Side-chain swaps in a nanobody against alpha-ribazole phosphatase

The nanobody covers a surface of alpha-ribazole phosphatase from Fibrobacterota where loops and helices bring together a cluster of aromatic and aliphatic side chains, with acidic residues and the C-terminal segment nearby. All structures and binding effects described here are computed estimates that experiments would have to confirm.

Target sequence: MILWTFRHTKPFNPQDVCYGRLDFDVSPSFPEESSKAIEAYLKTDAKPTRLFSSPLLRCLRLAQKVSEATGLAIEKQSAIQEINFGSWEGQKLTAVPRSEMRAWKEDLRGFRFPGGESFYDVDERVKKFLATLDEHGEYLWISHAGVIAALYHFACGLPDEEFVEGMFSYAMVSRFEIKRDTNGEFRGTVTKIHDGIQMPPLQMD

Starting nanobody sequence: QLQLVESGGGLVQAGGSMRLSCAASRNFPIAVMGWHRQAPGKQRELVAKIAARITSYADSVKGRFTISRDNTKNTVYLQMNSLKVEDTAVYYCAARVFFSDQVYWGQGTQVTVSS

Structure prediction before any mutation:
């Protein structure tokens, strides 16, 4: 299976709050971010047959541009939505209970956000969705950092003690090649196609 | 707030080595830590960053500098070997916590490489 993943562009989040299911729209940088990511994608030999998108606005905006560029219809897929951060949604990290912050730090992937999901829950729903796809197919996913991290962990062999959310940039494009091993587990490799918007260095005045 | 404290700067001869350290003053889950530098009259540039086990280096320092992290102490290290006069700069520690775009900066430590 060949899987092309786009992380959504920078959302409009001026308060820098934790967001997963909060349906933030795109920031003013969207036209530049989307066109650069799509340009990099179009330079590849990609031949996808289906385009899946998270139903959240920040993904749908990008999926519309990808649909226009590829001619593929958008299929909304809740399995590739961002992690549900539960009670942390809309809060700054300084406002979450210290006991919950400590619990999350002790088990980054297994901690279940109150009223939400864990990163293991994301792994499971992504695996279930992958299992519905043709193992020889080629697909586009417009999704989120948590879903891309899930692919790194369970398909690309990143250990659970290694948590990679910090390496993903907005509008990042990646190519995954995913197979089942002899035990039926997903195994794969990843190639970065487009770095997207890195967190730029602050310039001193 | 998250505070970063650098240590280990100073004067060193060309070809020498130096180790920089940076400790976070609070127990926040750090997603990315790294080092930037600013030479006189130049813009601040990325030197190295680390997230989980994944490292990234500026081309000018590859093979000479090594970034490492102790997650139990929220501390990042920069081992600088084969130092050149061009490495003279103020070195800044930087960090980002999970689920935030805010970058936190240390105050900087001077590294001076003499010929």
């Amino acid at each position: 299976m060949i899987l092309w993943t786009f992380r959504h562009t920078k959302p409009f989040n001026p308060q820098d709050v934790c967001y997963g299911r909060l349906d933030f729209d795109v920031s003013p940088s969207f036209p530049e971010e989307s066109s650069k990511a799509i340009e990099a994608y179009l330079k590849t030999d990609a031949k996808p047959t289906r385009l899946f998108s998270s139903p959240l606005l920040r993904c749908l905006r990008l999926a519309q541009k990808v649909s226009e560029a590829t001619g593929l219809a958008i299929e909304k897929q809740s399995a590739i939505q961002e992690i549900n951060f539960g009670s942390w949604e809309g809060q700054k990290l300084t406002a979450v209970p210290r006991s919950e912050m400590r619990a999350w730090k002790e088990d980054l992937r297994g901690f279940r956000f109150p009223g939400g999901e864990s990163f293991y829950d994301v792994d499971e729903r992504v695996k279930k969705f992958l299992a519905t796809l043709d193992e020889h197919g080629e697909y586009l996913w417009i999704s989120h950092a948590g879903v891309i991290a899930a692919l790194y962990h369970f398909a690309c062999g990143l250990p659970d003690e290694e948590f990679v959310e910090g390496m993903f940039s907005y509008a990042m494009v990646s190519r995954f090649e995913i197979k089942r091993d002899t035990n039926g587990e997903f195994r794969g490799t990843v190639t970065k196609i487009h770095d997207g918007i890195q967190m730029p260095p602050l310039q001193m005045d | 707030q998250l505070q970063l404290v650098e240590s280990g700067g100073g004067l060193v001869q060309a070809g020498g080595s130096m180790r920089l350290s940076c400790a976070a003053s609070r127990n926040f889950p750090i997603a990315v830590m790294g080092w930037h530098r600013q030479a006189p009259g130049k813009q601040r540039e990325l030197v190295a960053k680390i997230a989980a086990r994944i490292t990234s280096y500026a081309d000018s320092v590859k093979g000479r500098f090594t970034i490492s992290r102790d997650n139990t102490k929220n501390t990042v290290y920069l081992q600088m070997n084969s130092l050149k006069v061009e490495d003279t700069a103020v070195y800044y520690c930087a960090a980002r916590v999970f689920f935030s775009d805010q970058v936190y900066w240390g105050q900087g430590t001077q590294v001076t490489v003499s010929s």

Numbering is sequential along each chain and follows no antibody scheme. Each mutant is made from and compared with the parent, the best design so far.

Mutant 1. Glutamine 102, a CDR3 residue that only grazes target Asp16, is changed to leucine. Computed binding is essentially unchanged, and the parent stays. The leucine is just as peripheral, which probably explains why losing the polar amide matters so little.

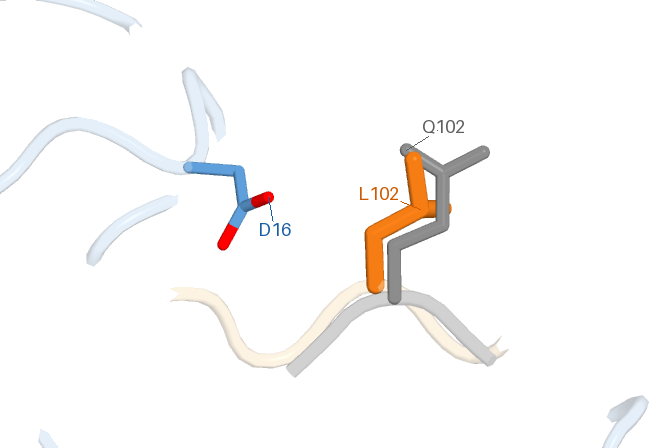
Glutamine 102 (gray) to leucine (orange), with target Asp16 (blue). Here and below, any dashes link polar atoms that lie close in one sampled model; some don't hold up in repeat predictions, and the text doesn't count them.

Mutant 2. The swaps are arginine 53 to asparagine in CDR2 and aspartate 101 to isoleucine in CDR3. Arg53 lies against target Pro159 and forms a salt bridge with Glu162, while Asp101 hydrogen-bonds to target Tyr170 and, through its backbone, to Asp16. The calculation disfavors the pair. No reliable pose emerges, so the lost polar contacts are only a possible cause.

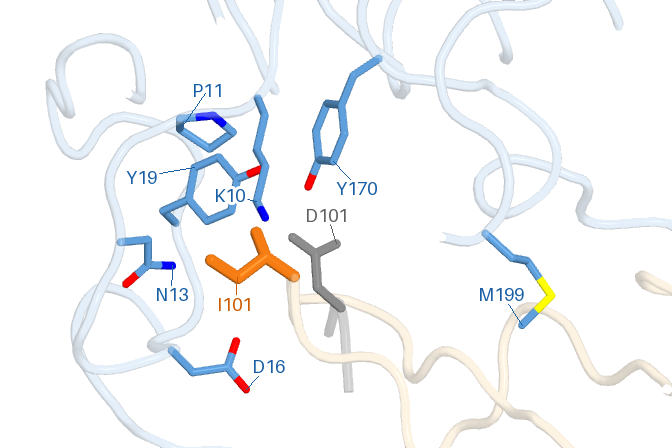
Aspartate 101 to isoleucine, near target Lys10, Asp16 and Tyr170.

Mutant 3. Arginine 53 to glutamate reverses the charge facing target Glu162, and phenylalanine 98 to tyrosine alters a CDR3 ring that meets target Trp104, Phe163 and Glu165. Predicted affinity holds level, and neither swap is kept. Glu53 scarcely reaches Glu162, while Tyr98 retains Trp104 and Phe163, suggesting that the salt bridge is dispensable here.

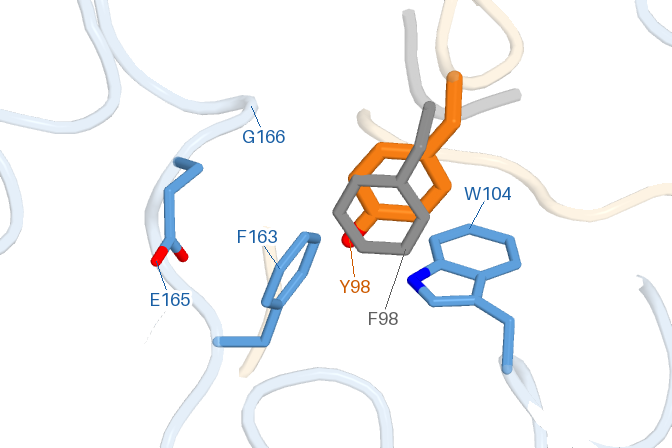
Phenylalanine 98 to tyrosine, beside target Trp104, Phe163 and Glu165.

Mutant 4. Alanine 51 to lysine in CDR2 accompanies phenylalanine 99 to tyrosine in CDR3. Ala51 brushes target Met167, and Phe99 sits in a pocket of target Cys18, Phe85, Leu93, Trp104 and Phe113. Computed binding goes down. The nanobody shifts, with Lys51 hydrogen-bonding to the backbone of target Gly166 and Tyr99 meeting target Phe85, Phe119, Phe163 and Glu165. Either the lysine's bulk or a hydroxyl in a nonpolar pocket could be responsible.

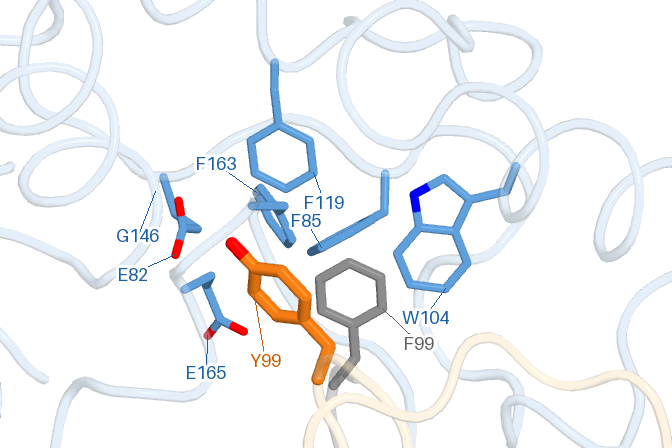
Phenylalanine 99 to tyrosine, among target Phe85, Trp104, Phe119 and Phe163.

Mutant 5. CDR3 receives serine 100 to glutamate and aspartate 101 to serine. Both original residues hydrogen-bond to target Asp16, and Asp101 also to Tyr170. The combination is expected to reduce affinity. The complex cannot be modelled with confidence, although repulsion between the new glutamate and Asp16 is plausible.

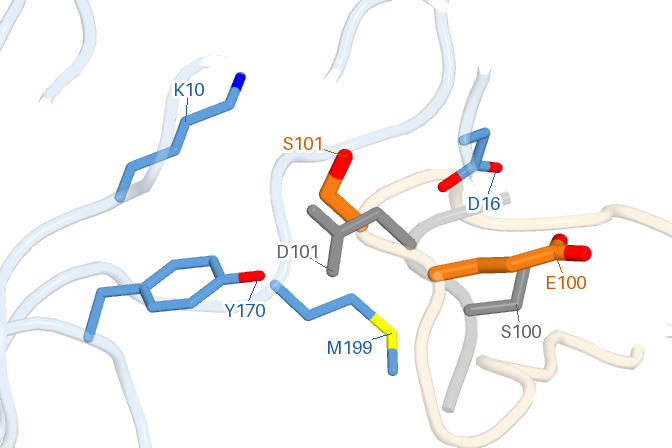
Serine 100 to glutamate and aspartate 101 to serine, near target Asp16 and Tyr170.

Mutant 6. Phenylalanine 98 to methionine replaces the ring against target Trp104 and Phe163, and aspartate 101 to isoleucine replaces the partner of target Tyr170. Computed binding falls, and the pose is uncertain. Every mutant so far lacking Asp101 is disfavored, which hints that it matters, but each carries a second swap.

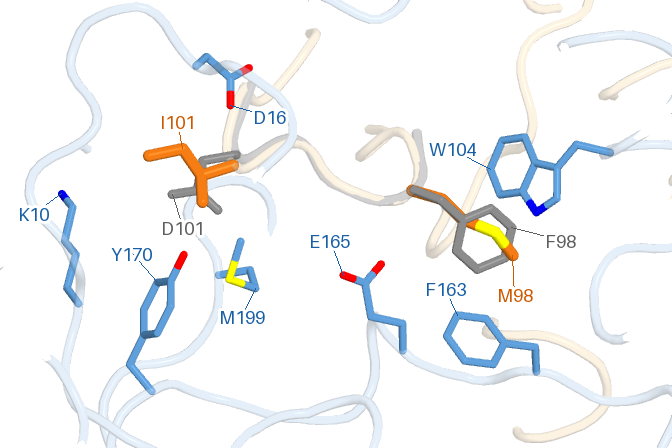
Phenylalanine 98 to methionine and aspartate 101 to isoleucine, with target Asp16, Trp104, Phe163 and Tyr170.

Mutant 7. Alanine 31 to lysine, at a CDR1 site lightly touching target Gly166, is combined with phenylalanine 99 to valine in the target's aromatic pocket. This mutant is strongly disfavored by the calculation and has no dependable pose. Valine may leave the pocket underfilled, or lysine may crowd the target backbone.

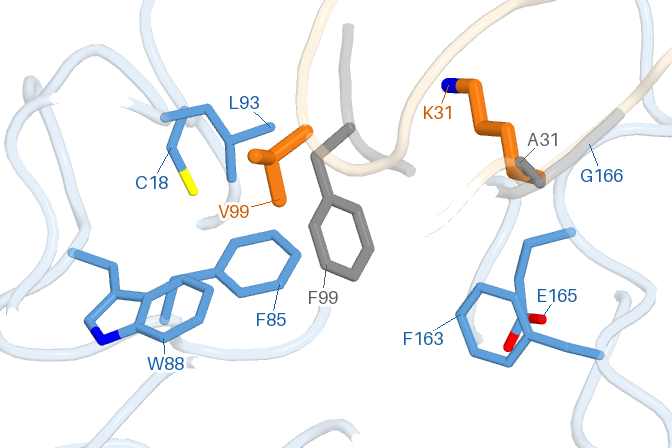
Alanine 31 to lysine and phenylalanine 99 to valine, with target Cys18, Phe85, Leu93 and Gly166.

Mutant 8. The swaps, both in CDR2, are lysine 49 to leucine and isoleucine 54 to leucine. Lys49 hydrogen-bonds to target Gln198, and Ile54 rests on target Val164 and Met167. The calculation finds little difference, so the parent is retained. In a shifted pose, Leu49 only skims target Leu202 and Leu54 target Val164, while binder Pro29 gains a contact with target Leu93 that may partly compensate.

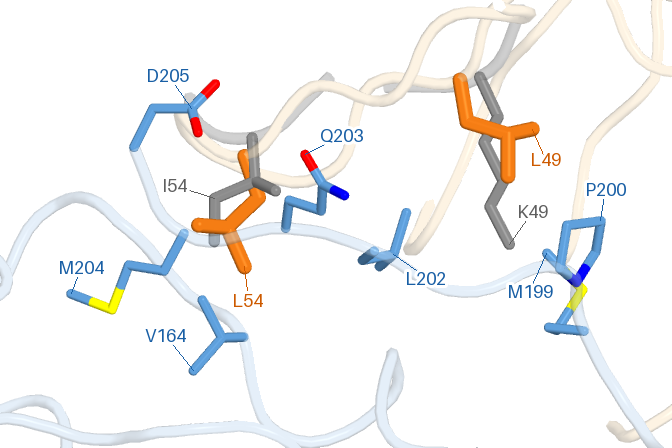
Lysine 49 and isoleucine 54 to leucine, with target Val164, Met199 and Leu202.

Mutant 9. Arginine 53 to glycine removes the side chain that contacts target Pro159 and pairs with Glu162. Expected affinity is about the same, and the swap is not adopted. The backbone hydrogen bond to Glu162 survives, and binder Ala52 now meets target Phe163. The salt bridge again seems to add little, as is common when water competes for the charges.

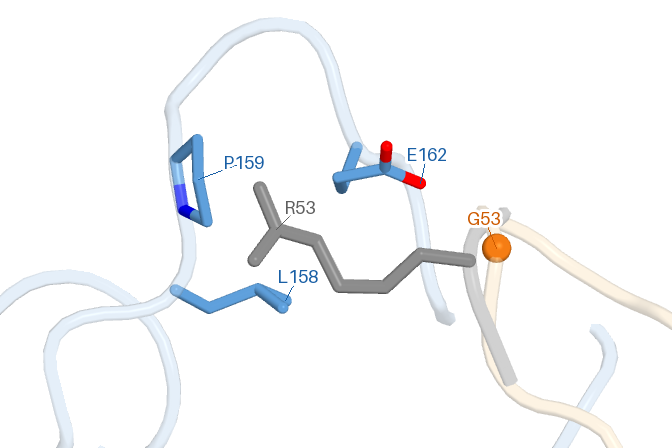
Arginine 53 to glycine, beside target Leu158, Pro159 and Glu162.

Mutant 10. Isoleucine 54 to leucine is made alone, at the contact with target Val164 and Met167. Computed binding goes up, and this mutant becomes the parent. Leu54 keeps both partners and also reaches target Tyr152, so branching farther from the backbone appears to suit this hydrophobic patch. In mutant 8, the accompanying loss of Lys49 and the altered pose may have masked the benefit.

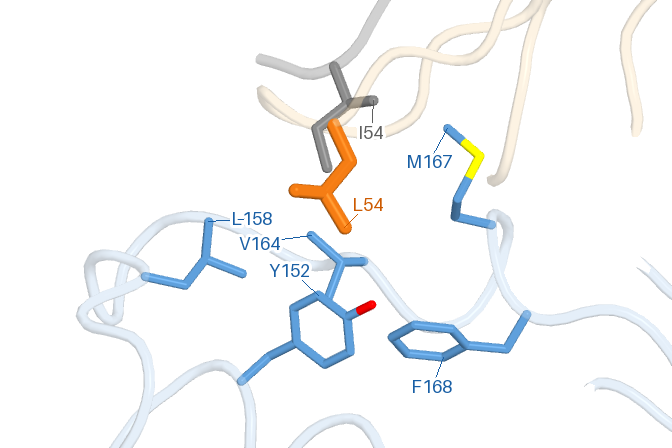
Isoleucine 54 to leucine, among target Tyr152, Val164 and Met167.

Mutant 11. Phenylalanine 98 to arginine and phenylalanine 99 to isoleucine replace the adjacent CDR3 rings, one against target Trp104 and Phe163, the other in the pocket around target Phe85. Computed binding drops sharply. The nanobody moves, and although both new residues still touch Trp104 and form hydrogen bonds to the target, binder Lys49 loses a salt bridge with target Asp195. A charge beside the aromatic cluster, poorer filling of the pocket, or both may be the cause.

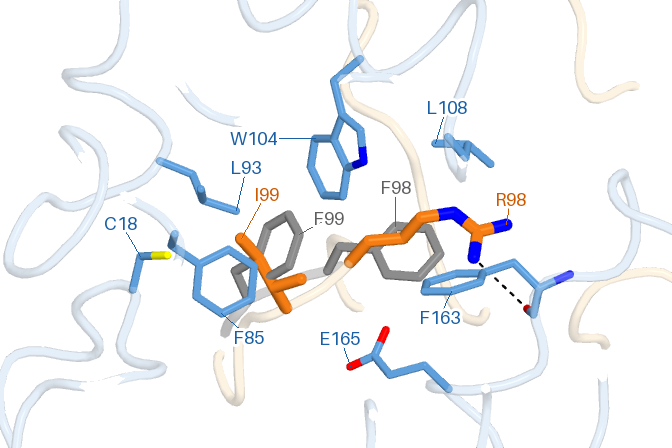
Phenylalanine 98 to arginine and phenylalanine 99 to isoleucine, with target Phe85, Trp104 and Phe163.

Mutant 12. Aspartate 101 to methionine is paired with glutamine 102 to threonine. Asp101 hydrogen-bonds to target Tyr170 and Asp16, whereas Gln102 hardly engages the target. A large reduction in affinity is expected. In the rearranged complex, Met101 lies on target Tyr170 and Met199, and Thr102 hydrogen-bonds to Asp16. These contacts apparently cannot offset the shift and the missing hydrogen bond to Tyr170, though neither swap is tested alone.

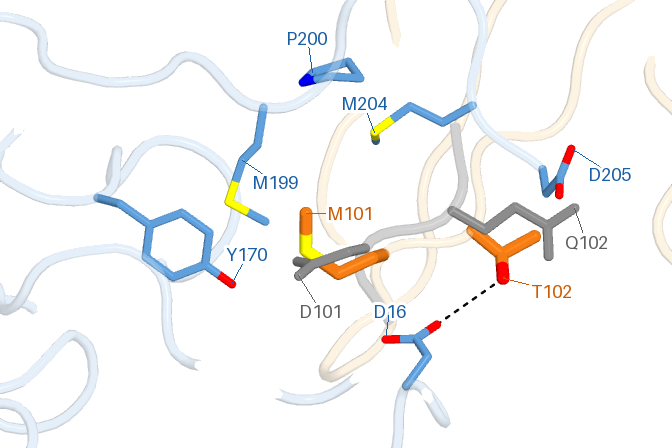
Aspartate 101 to methionine and glutamine 102 to threonine, near target Asp16, Tyr170 and Met199.

Mutant 13. The swaps are serine 56 to aspartate in CDR2 and phenylalanine 98 to proline. Ser56 hydrogen-bonds to target Lys192, and Phe98 contacts target Trp104 and Phe163. The calculation favors the pair, and both are carried forward. Asp56 forms a salt bridge with Lys192 despite the nearby target Asp195, which loses its bridge to binder Lys49. Pro98 keeps both aromatic partners, and binder Leu54 adds target Leu158. The gain could come from the new charge pair, a stiffer CDR3, or both.

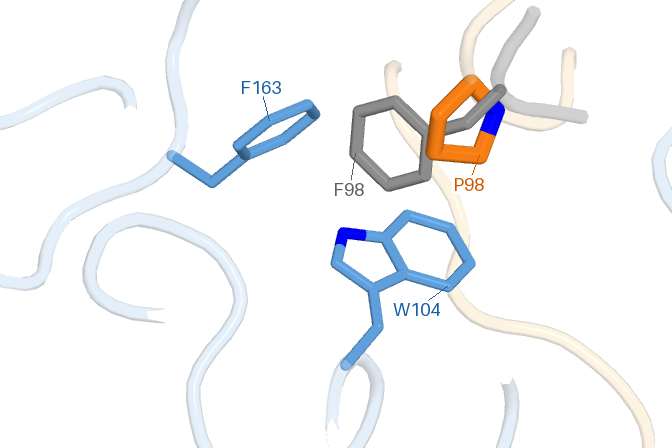
Phenylalanine 98 to proline, against target Trp104 and Phe163.

Mutant 14. Phenylalanine 28 to leucine in CDR1 joins glutamine 102 to leucine. The original residues make only glancing contact with target Lys105 and Asp16, respectively. Together the swaps are expected to enhance affinity, and the mutant becomes the parent. Leu28 has no persistent target partner and Leu102 remains marginal, so the contacts do not explain the gain.

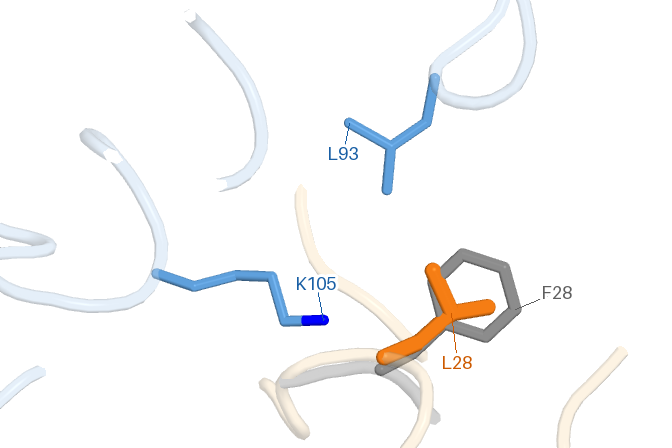
Phenylalanine 28 to leucine, near target Leu93 and Lys105.

Mutant 15. Aspartate 56 to serine restores the starting residue at the salt bridge with target Lys192. Computed binding goes down steeply, and Asp56 stays. Serine still hydrogen-bonds to the lysine but cannot balance its charge, and binder Val103 loses target Pro200. This single swap suggests that the charge pair outweighs any repulsion from target Asp195.

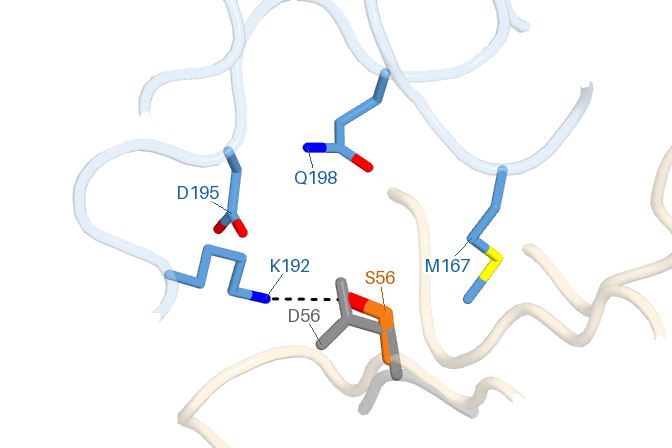
Aspartate 56 to serine, beside target Lys192 and Asp195.

Mutant 16. Alanine 52 to serine in CDR2 comes with arginine 96 to glycine in CDR3. Ala52 rests against target Glu162, and Arg96 hydrogen-bonds to the backbone of target Gly166. The mutant is disfavored by the calculation. Ser52 gains a hydrogen bond to Glu162, but the bond to Gly166 disappears, as does binder Val103's contact with target Pro200. Those losses, perhaps with a looser CDR3, may outweigh the new bond.

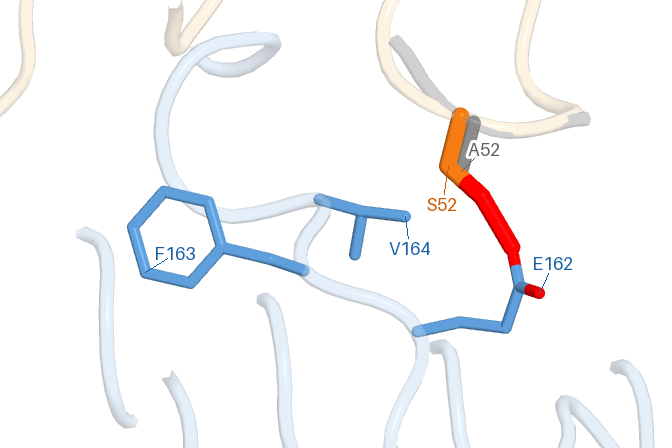
Alanine 52 to serine, with target Glu162, Phe163 and Val164.

Mutant 17. Lysine 49 to isoleucine and arginine 53 to isoleucine make CDR2 more hydrophobic. In this parent, Lys49 hydrogen-bonds to target Ser169, Gln198 and the Met167 backbone, while Arg53 covers target Leu158 and Pro159 and pairs with Glu162. Computed binding declines. Ile49 meets target Ile197, Met199 and Leu202, and Ile53 settles on the patch around target Tyr152. Since position 53 tolerates other swaps in an earlier parent, losing the lysine's hydrogen bonds is the likelier cause, though unproven.

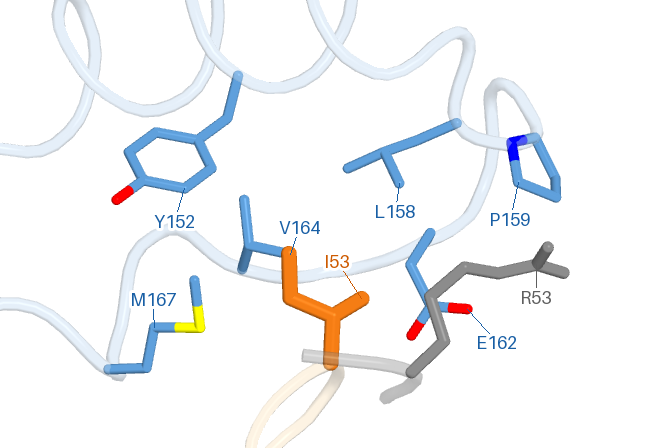
Arginine 53 to isoleucine, among target Tyr152, Leu158, Glu162 and Val164.

The best design overall is mutant 14, which differs from the start by Leu28, Leu54, Asp56, Pro98 and Leu102. Its computed binding is far better than that of the starting nanobody, and its interface is predicted with confidence.

Final nanobody sequence: QLQLVESGGGLVQAGGSMRLSCAASRNLPIAVMGWHRQAPGKQRELVAKIAARLTDYADSVKGRFTISRDNTKNTVYLQMNSLKVEDTAVYYCAARVPFSDLVYWGQGTQVTVSS

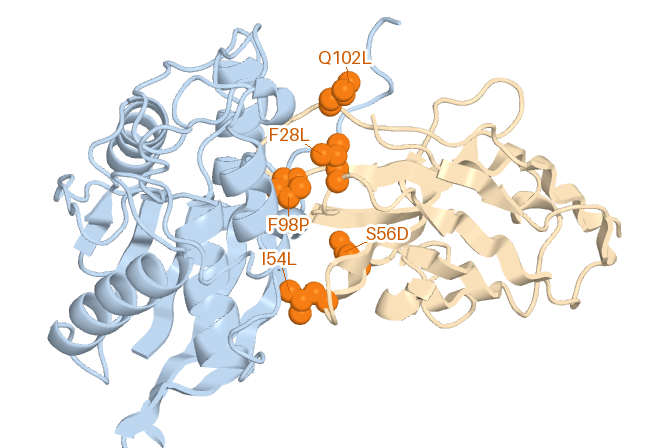
The final complex, with the target pale blue, the nanobody pale orange and the side chains that differ from the start as orange spheres.

Against this target, the predictions favor hydrophobic side chains that fit closely, flanked by specific polar partners. The clearest evidence is in CDR2, where single swaps support leucine at 54, on target Tyr152, Leu158, Val164 and Met167, and aspartate at 56, opposite target Lys192. Paired swaps suggest keeping Phe99 in the target's aromatic pocket, Ser100 and Asp101 at target Asp16 and Tyr170, and Lys49 and Arg96 as hydrogen-bond donors to the target backbone at Met167 and Gly166.

Binder position 98 accommodates phenylalanine, tyrosine or proline against target Trp104 and Phe163, and position 53 appears permissive. Leucines at 28 and 102 are favored together, for no evident structural reason. The combinations to avoid, by these predictions, are those that replace Phe99 or Asp101, or that give up established polar contacts for more hydrophobic surface, since new contacts alone do not ensure better computed binding.